# Side-chain edits in a minibinder against a Metastrongylidae immunoglobulin I-set domain protein

Target, an immunoglobulin I-set domain protein from Metastrongylidae: MDLVVITSPSIQPEKLNITAELRKTVVLPCDAIGIPEPVISWVKAPSNRIEPNEKYQFIGTSLAVRNVLPTDTGFYHCIAKSEAGQAIGYRHLLVDSEFEDADPSYIYTTR

Starting design, a 65-residue minibinder: QNPSRPSGEFSEEELYEISAEMVREYAERRAAEAGLKSYSDELIAEIARETGVSPEMLRRILRSR

Here is the predicted structure of the unmutated complex.
Amino acid sequence: MDLVVITSPSIQPEKLNITAELRKTVVLPCDAIGIPEPVISWVKAPSNRIEPNEKYQFIGTSLAVRNVLPTDTGFYHCIAKSEAGQAIGYRHLLVDSEFEDADPSYIYTTR
Amino acid sequence: QNPSRPSGEFSEEELYEISAEMVREYAERRAAEAGLKSYSDELIAEIARETGVSPEMLRRILRSR
């Protein structure tokens, strides 16, 4: 007899703000945990499902947004799904249309 | 007519409502931080830019509370 443990997916952090510099690639992380291991998908708000192409690349569970433009600003949803359920993570990508005395290490270095 | 959706998958409508709630919450915080009680055209344009939705969509979202 097999003891089966399943746990609903969980995404951490649930919400994350990410600032990106124009024309660079930014990575939106999605760390999902769960048993069995969840499958990740991405949506650009409001409901545009993301598929890999020249603009978007999946790196593991993360989404890379290439050649960032102001029109890439917005909310992105990370959806983790398994037989145990599903969870949604929220990523807010803000594209800086110009540097204003900015250190390139803006968000990720301000603990 | 639409077929039934797989269990546990978000529909297009559900994704839209999730997105609308996120945008609405953002807009309300922006207005509160500025001490404003209404949305000027300029504020609408700013919030739309920051959330990645059109101004028309933002107005619809804010009106549908």
């Amino acid at each position: 007899m097999d003891l089966v443990v399943i746990t609903s997916p969980s995404i951490q952090p649930e919400k994350l703000n990410i600032t990106a510099e124009l024309r660079k690639t930014v990575v939106l992380p999605c760390d999902a945990i769960g048993i069995p291991e969840p499958v990740i998908s991405w949506v650009k708000a409001p409901s545009n499902r993301i598929e890999p192409n020249e603009k978007y690349q999946f790196i593991g569970t993360s989404l890379a947004v290439r050649n960032v433009l102001p029109t890439d600003t917005g909310f992105y949803h990370c959806i983790a799904k398994s037989e145990a359920g599903q969870a949604i993570g929220y990523r807010h990508l803000l594209v800086d249309s110009e540097f204003e005395d900015a250190d390139p290490s803006y968000i990720y270095t301000t603990r | 007519q639409n077929p039934s959706r797989p269990s546990g998958e978000f529909s297009e409508e559900e994704l839209y409502e999730i997105s609308a709630e996120m945008v609405r919450e953002y807009a309300e915080r922006r207005a509160a931080e500025a001490g404003l009680k209404s949305y000027s055209d300029e504020l609408i344009a700013e919030i739309a830019r920051e959330t990645g939705v059109s101004p028309e969509m933002l107005r619809r979202i804010l009106r549908s509370r």

The site lay across the target's strands and adjoining loops. Binder helix 1 covered target Val43, Ala45, Pro46, Ser47, Phe75, His77, Ile88, Tyr90 and His92. The loop preceding it reached target Arg49, Ile79, Lys81 and Gln86, while helix 2 met target Phe75 and His92.

All structures and binding outcomes described here were predicted computationally rather than measured. Each candidate was made from, and compared with, the best design so far, termed the incumbent. Edited positions always belong to the binder.

## 1. P6S+S7Y

Both edits fell in the N-terminal loop, where Pro6 made no stable contact and Ser7 formed a backbone hydrogen bond with target Lys81. Following P6S+S7Y, the target was predicted to be bound better than by the starting design, and the candidate became the incumbent.

Ser6 only grazed target Lys81, while Tyr7 packed against target Ser82 and Glu83. The ring may have added contact area, although removing the proline could also have mattered.

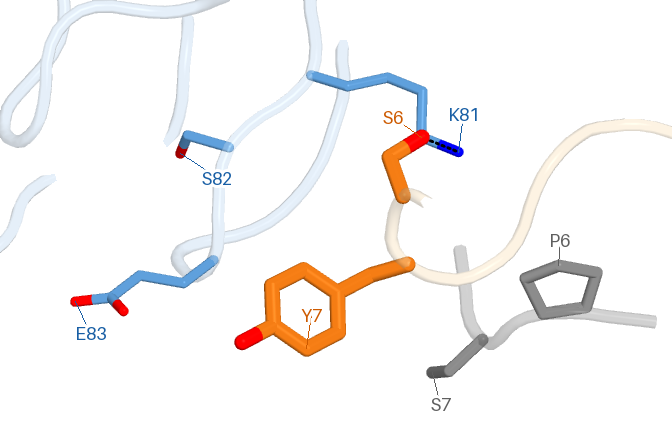
P6S+S7Y beside target Lys81, Ser82 and Glu83, with old side chains gray, new ones orange and target residues blue. Throughout, dashed lines are the polar contacts of just the one model drawn; only those that persist from model to model count as bonds in the text.

## 2. Y7S+S19W+T51S

Tyr7 lay against target Ser82 and Glu83, and Thr51, in helix 2, against target Phe75. Ser19, in helix 1, packed against target Ala45 and Pro46 and hydrogen-bonded to His77 and the Pro46 backbone. With Y7S+S19W+T51S, the modelled association seemed to deteriorate, and the incumbent was kept.

Trp19 covered target Ala45, Pro46 and Phe75 without those hydrogen bonds, and both new serines made only glancing contact. The binder shifted, gaining contacts with target Lys15 and Leu94 but losing those of Leu15 with target Val43 and Met57 with target Pro46. No single edit could be blamed.

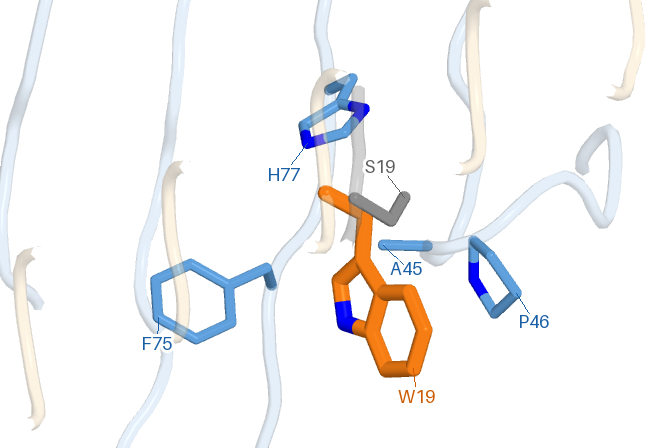
S19W with target Ala45, Pro46, Phe75 and His77.

## 3. E12D

Glu12, early in helix 1, only brushed target Ser47. The binding predicted for E12D was weakened relative to the incumbent, and the edit was set aside.

The shorter carboxylate side chain formed a salt bridge with target Arg49. The contacts did not explain the decline, though they showed that a new ion pair does not guarantee a better prediction.

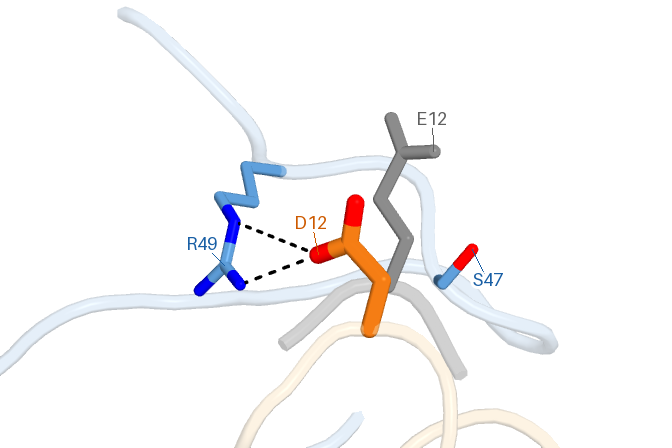
E12D with target Ser47 and Arg49.

## 4. S6Q+L15S

Ser6 grazed target Lys81, whereas Leu15, in helix 1, packed against target Val43 and Ser47. The S6Q+L15S variant, set against the incumbent, was predicted to be a far weaker binder and was discarded.

No reliable bound arrangement emerged. Replacing a hydrophobic interface side chain with a small polar one seemed the likelier cause, but it was not tested alone.

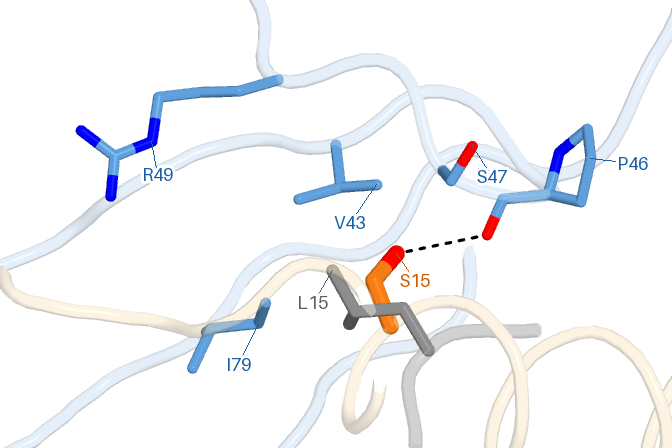
L15S with target Val43, Pro46, Ser47, Arg49 and Ile79.

## 5. S19I+E25Y

These helix 1 edits replaced Ser19, which met target Ala45, Pro46 and His77, and Glu25, at the edge of contact with target Lys15. For the S19I+E25Y variant, the computed affinity declined steeply, leaving the incumbent in place.

The model could not place the binder with confidence. Isoleucine lacks serine's hydroxyl and branches close to the backbone, while tyrosine removed a charge complementary to the target lysine. Either might have contributed.

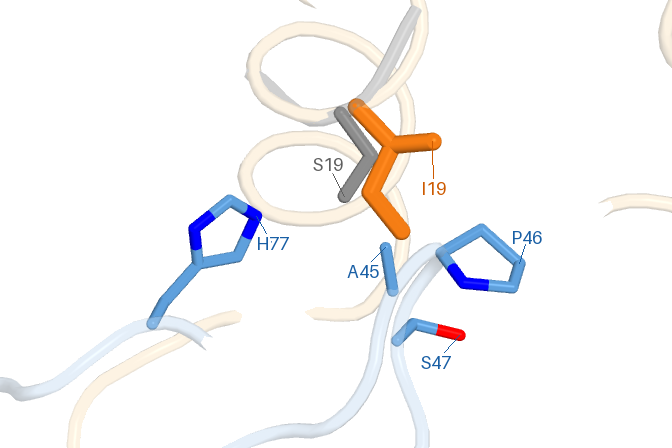
S19I, laid onto the incumbent's pose, with target Ala45, Pro46, Ser47 and His77.

## 6. Q1Y+I18V

Gln1 had no stable target contact, and Ile18, in helix 1, rested on target Ile88 and Tyr90. Our calculations indicated that Q1Y+I18V disfavored complex formation, and neither edit was retained.

Tyr1 was equally unengaged. Val18 touched target His77 and Ile88 but no longer Tyr90, suggesting that isoleucine's extra carbon helped span this hydrophobic patch.

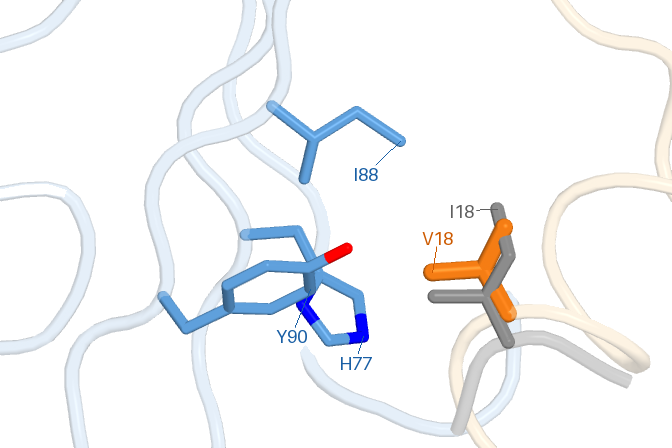
I18V with target His77, Ile88 and Tyr90.

## 7. E12I+E50Y

Glu12 brushed target Ser47, and Glu50, in helix 2, made a backbone hydrogen bond with target His92. Following E12I+E50Y, the target was expected to be bound far worse than by the incumbent, which was kept.

The complex was too uncertain to interpret. Two acidic side chains had given way to less polar ones, but their effects could not be separated.

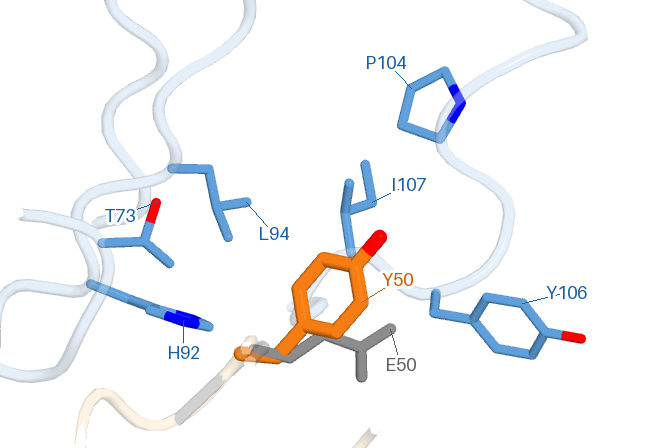
E50Y with target Thr73, His92, Leu94, Pro104, Tyr106 and Ile107.

## 8. Y7N+E9R+M22Y

In the loop, Tyr7 contacted target Ser82 and Glu83, and Glu9 skirted target Arg49 and Lys81. Met22, in helix 1, packed against target Phe75 and Tyr90. With Y7N+E9R+M22Y, the predicted association deteriorated sharply, and the candidate was dropped.

Asn7 lost contact, and Arg9 only grazed target Lys81 and Gln86. Tyr22 kept methionine's partners and added target Lys15, while Thr51 gained a backbone hydrogen bond with target Phe75. Lost loop packing and positive charge near the target lysine may have outweighed these gains.

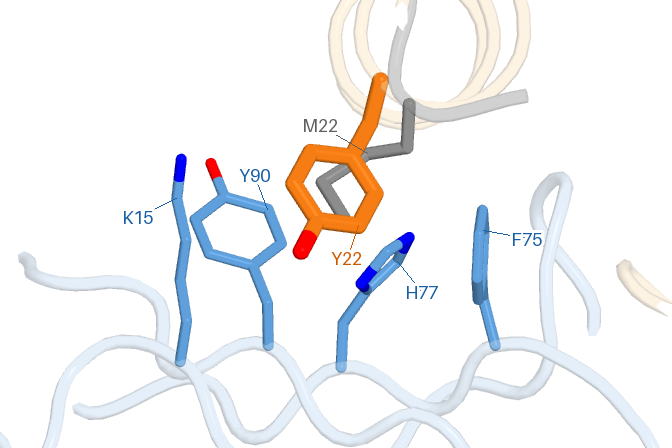
M22Y with target Lys15, Phe75, His77 and Tyr90.

## 9. S19M

Ser19 still hydrogen-bonded to target His77 and the Pro46 backbone, beside Ala45. Predicted binding for S19M was greatly weakened relative to the incumbent, and the edit was rejected.

No dependable pose was found. Methionine presumably gave up serine's hydrogen bonds without supplying well-fitted packing in return, as isoleucine may have done earlier.

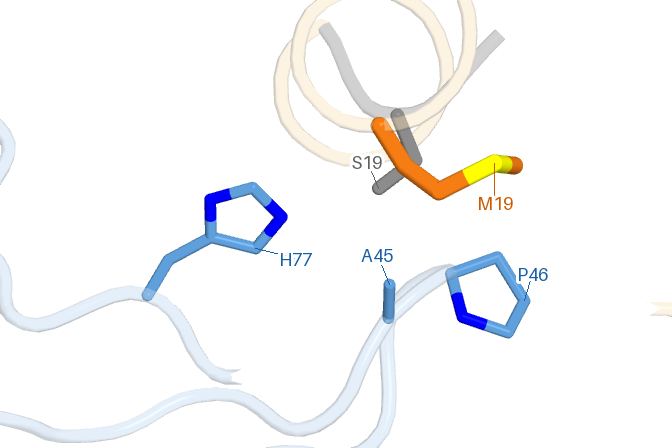
S19M with target Ala45, Pro46 and His77.

## 10. M22E+T51S

Met22 lay on target Phe75 and Tyr90, and Thr51 also touched Phe75. The M22E+T51S variant, set against the incumbent, was predicted to be a stronger binder and replaced it.

Both new residues packed against target Phe75, and Glu22 hydrogen-bonded to target His77. Glutamate plausibly suited this spot because its methylene groups can lie against a ring while its carboxylate reaches a polar partner, although the two edits were not separated. Glu50 gained contact with target Leu94, Tyr7 left target Glu83, and Ser19 lost its contact with target Ala45 and its bond to the Pro46 backbone.

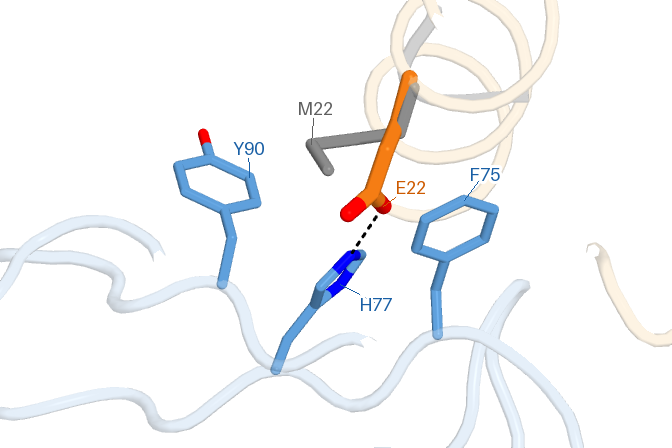
M22E with target Phe75, His77 and Tyr90.

## 11. S19W

In the new incumbent, Ser19 merely packed against target Pro46. For the S19W variant, the predicted affinity improved, and the edit was carried forward.

Trp19 spread across target Ala45, Pro46 and Phe75, while Ser51 lost its contact with Phe75. The broad, flat indole probably suited these nonpolar surfaces. The same edit had appeared in the poorer candidate 2, but there Tyr7 was removed and Met22 remained. With Glu22 now bonding to target His77, serine may have become cheaper to replace.

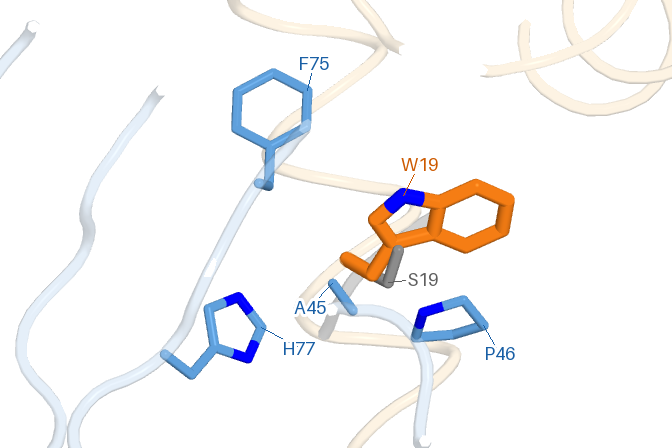
S19W with target Ala45, Pro46, Phe75 and His77.

## 12. E9K+E50K

Glu9 lightly touched target Arg49, while Glu50 packed against target Leu94 and made a backbone hydrogen bond with target His92. Our calculations indicated that E9K+E50K strongly disfavored complex formation, so the incumbent stood.

Lys50 preserved both contacts, Lys9 engaged target Lys81 and Gln86, and Tyr7 met target Arg49. However, Phe10 lost its backbone bond to target Arg49, and Leu15 left target Ser47. As in candidate 8, positive charge at position 9 may have unsettled the loop beside these basic residues.

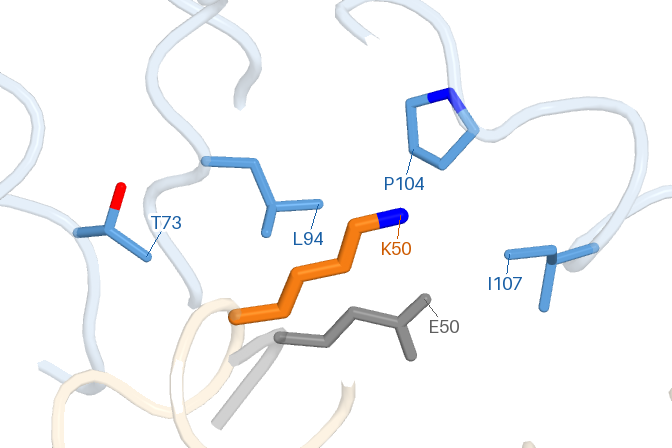
E50K with target Thr73, Leu94, Pro104 and Ile107.

## 13. L15F

Leu15 at this stage packed against target Ser47. Following L15F, the target was predicted to be bound worse than by the incumbent, and leucine was retained.

Phe15 moved onto target Ile79, while Phe10 lost both its packing on that residue and its backbone bond to target Arg49. The larger ring apparently competed with its neighbor for the same surface.

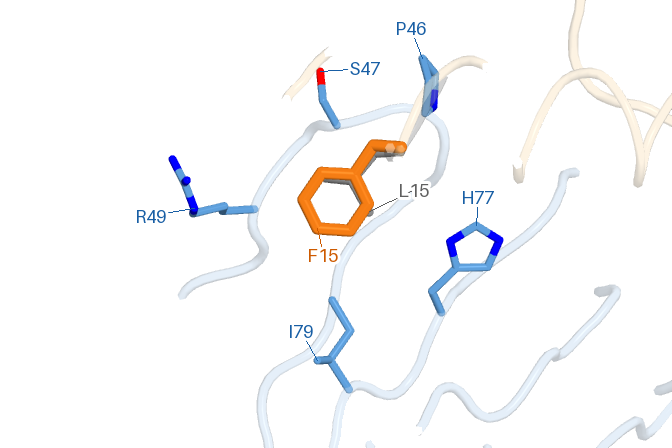
L15F with target Pro46, Ser47, Arg49, His77 and Ile79.

## 14. F10D+L15K+G52W

Phe10 packed against target Ile79 and Gln86 and bonded to Arg49 through the backbone. Leu15 touched target Ser47, and Gly52, in the loop after helix 2, skimmed target Thr73 and Gly74. With F10D+L15K+G52W, the modelled association deteriorated severely, and all three edits were discarded.

The binder's position could not be established. Charging two hydrophobic contact residues and adding bulk at a glycine were each plausible causes.

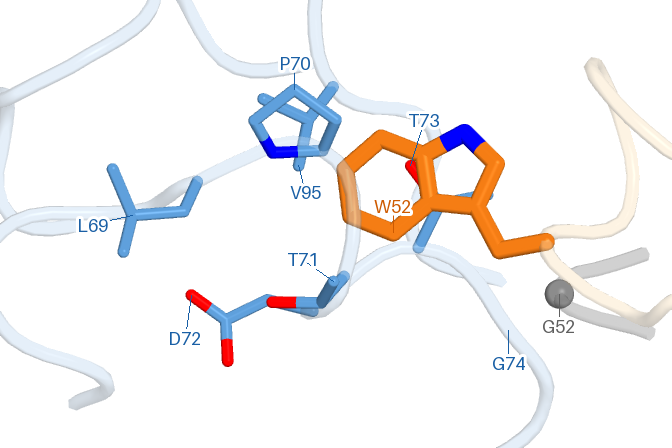
G52W, laid onto the incumbent's pose, with target Leu69 through Gly74 and Val95.

## 15. I18L+E22L+Y26K

Along helix 1, Ile18 contacted target His77, Ile88 and Tyr90, and Tyr26 contacted target Phe75 and His92. Glu22 packed against target Phe75, His77 and Tyr90 and hydrogen-bonded to the histidine. Computed binding for I18L+E22L+Y26K was much weakened relative to the incumbent, which remained.

No trustworthy complex resulted. The edits reshaped one side chain, removed a hydrogen-bond acceptor and eliminated an aromatic ring, so several parts of the helix face probably suffered together.

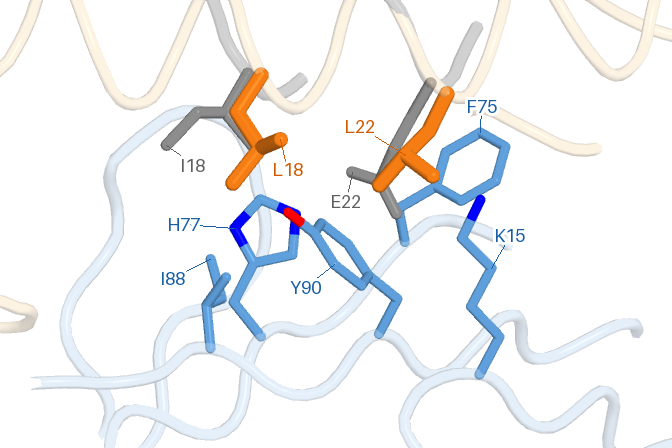
I18L+E22L, laid onto the incumbent's pose, with target Lys15, Phe75, His77, Ile88 and Tyr90.

## 16. E12D+A31K+L36E

Glu12 brushed target Ser47, while Ala31, in helix 1, and Leu36, in the following loop, had no stable target contact. The E12D+A31K+L36E variant, set against the incumbent, was predicted to be a stronger binder and succeeded it.

Asp12 packed against target Ser47 and formed a salt bridge with target Arg49, and Leu15 regained target Val43. Lys31 and Glu36 stayed off the interface. Since E12D alone had fared worse in candidate 3, the gain may have depended on the intervening edits or on indirect effects of the two distant ones.

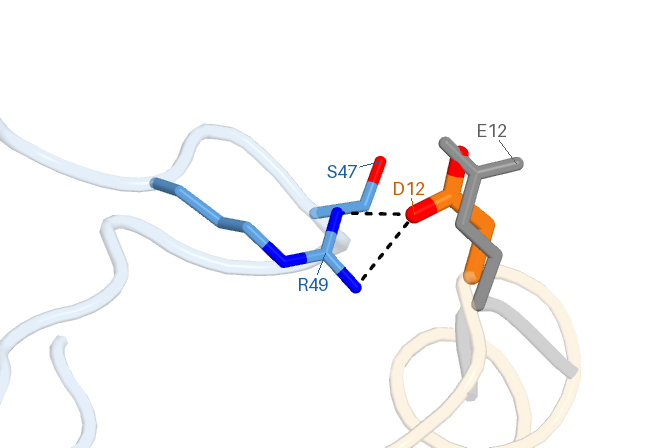
E12D with target Ser47 and Arg49.

## 17. D12T+L15W+W19K

Asp12 engaged target Ser47 and Arg49, Leu15 met target Val43 and Ser47, and Trp19 covered target Ala45, Pro46 and Phe75. For the D12T+L15W+W19K variant, the predicted affinity declined drastically, and the incumbent was kept.

The model gave no convincing arrangement. Loss of the salt bridge, crowding at position 15 and a charge facing a nonpolar patch could all have contributed.

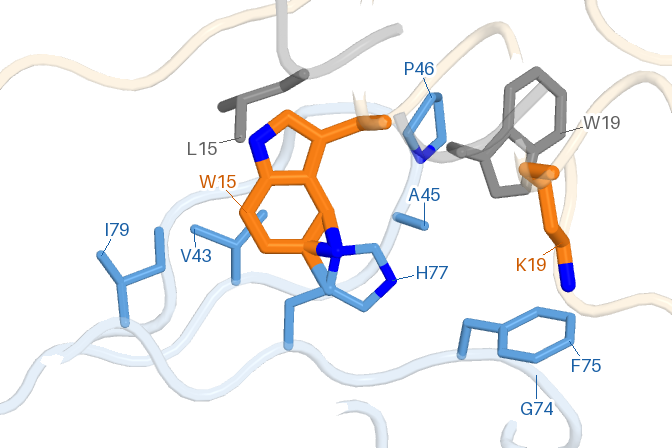
L15W+W19K with target Val43, Ala45, Pro46, Gly74, Phe75, His77 and Ile79.

## The final design and the target's preferences

The best design was candidate 16: QNPSRSYGEFSDEELYEIWAEEVREYAERRKAEAGEKSYSDELIAEIARESGVSPEMLRRILRSR

It carried P6S+S7Y+E12D+S19W+M22E+A31K+L36E+T51S, had a confidently modelled interface and was predicted to bind far better than the starting design.

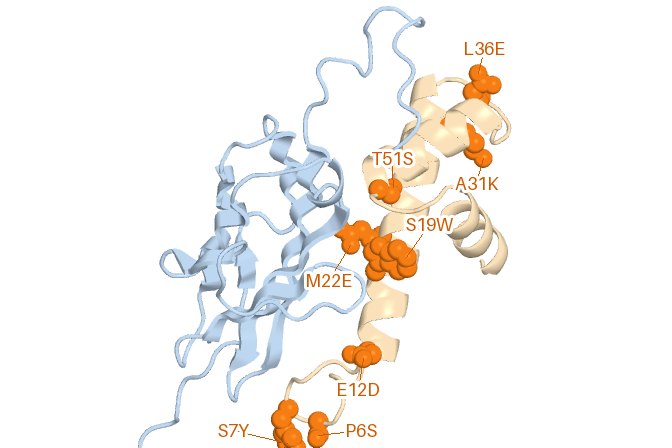
The whole final complex, with the target pale blue, the binder pale orange and side chains that differ from the start as orange spheres.

The predictions favored a helix presenting fitted nonpolar side chains. Binder Trp19 covered target Ala45, Pro46 and Phe75, with Val23 and Tyr26 also meeting Phe75. Position 15 suited leucine, against target Val43 and Ser47, and position 18 suited isoleucine, against target Ile88 and Tyr90. An aromatic Phe10 held the loop against target Ile79 and Gln86. Tyr7, though retained, was not among the final contacts.

Acidic binder residues accompanied this core: Asp12 with target Arg49, Glu22 with target His77 and Glu25 with target Lys15. In helix 2, Glu50 met target His92 and Leu94, and the binder's own Arg49 paired with target Glu100 despite the nearby like charge of target Arg111.

The predictions argued against phenylalanine at position 15 and methionine at 19. Less directly, through combined edits, they disfavored polar or bulkier residues at 15, valine at 18, positive charge at 9 and loss of the rings at 10 and 26. Tryptophan at 19 and aspartate at 12 were favored only once Glu22 and other edits were present, so their value appeared to depend on the rest of the binder.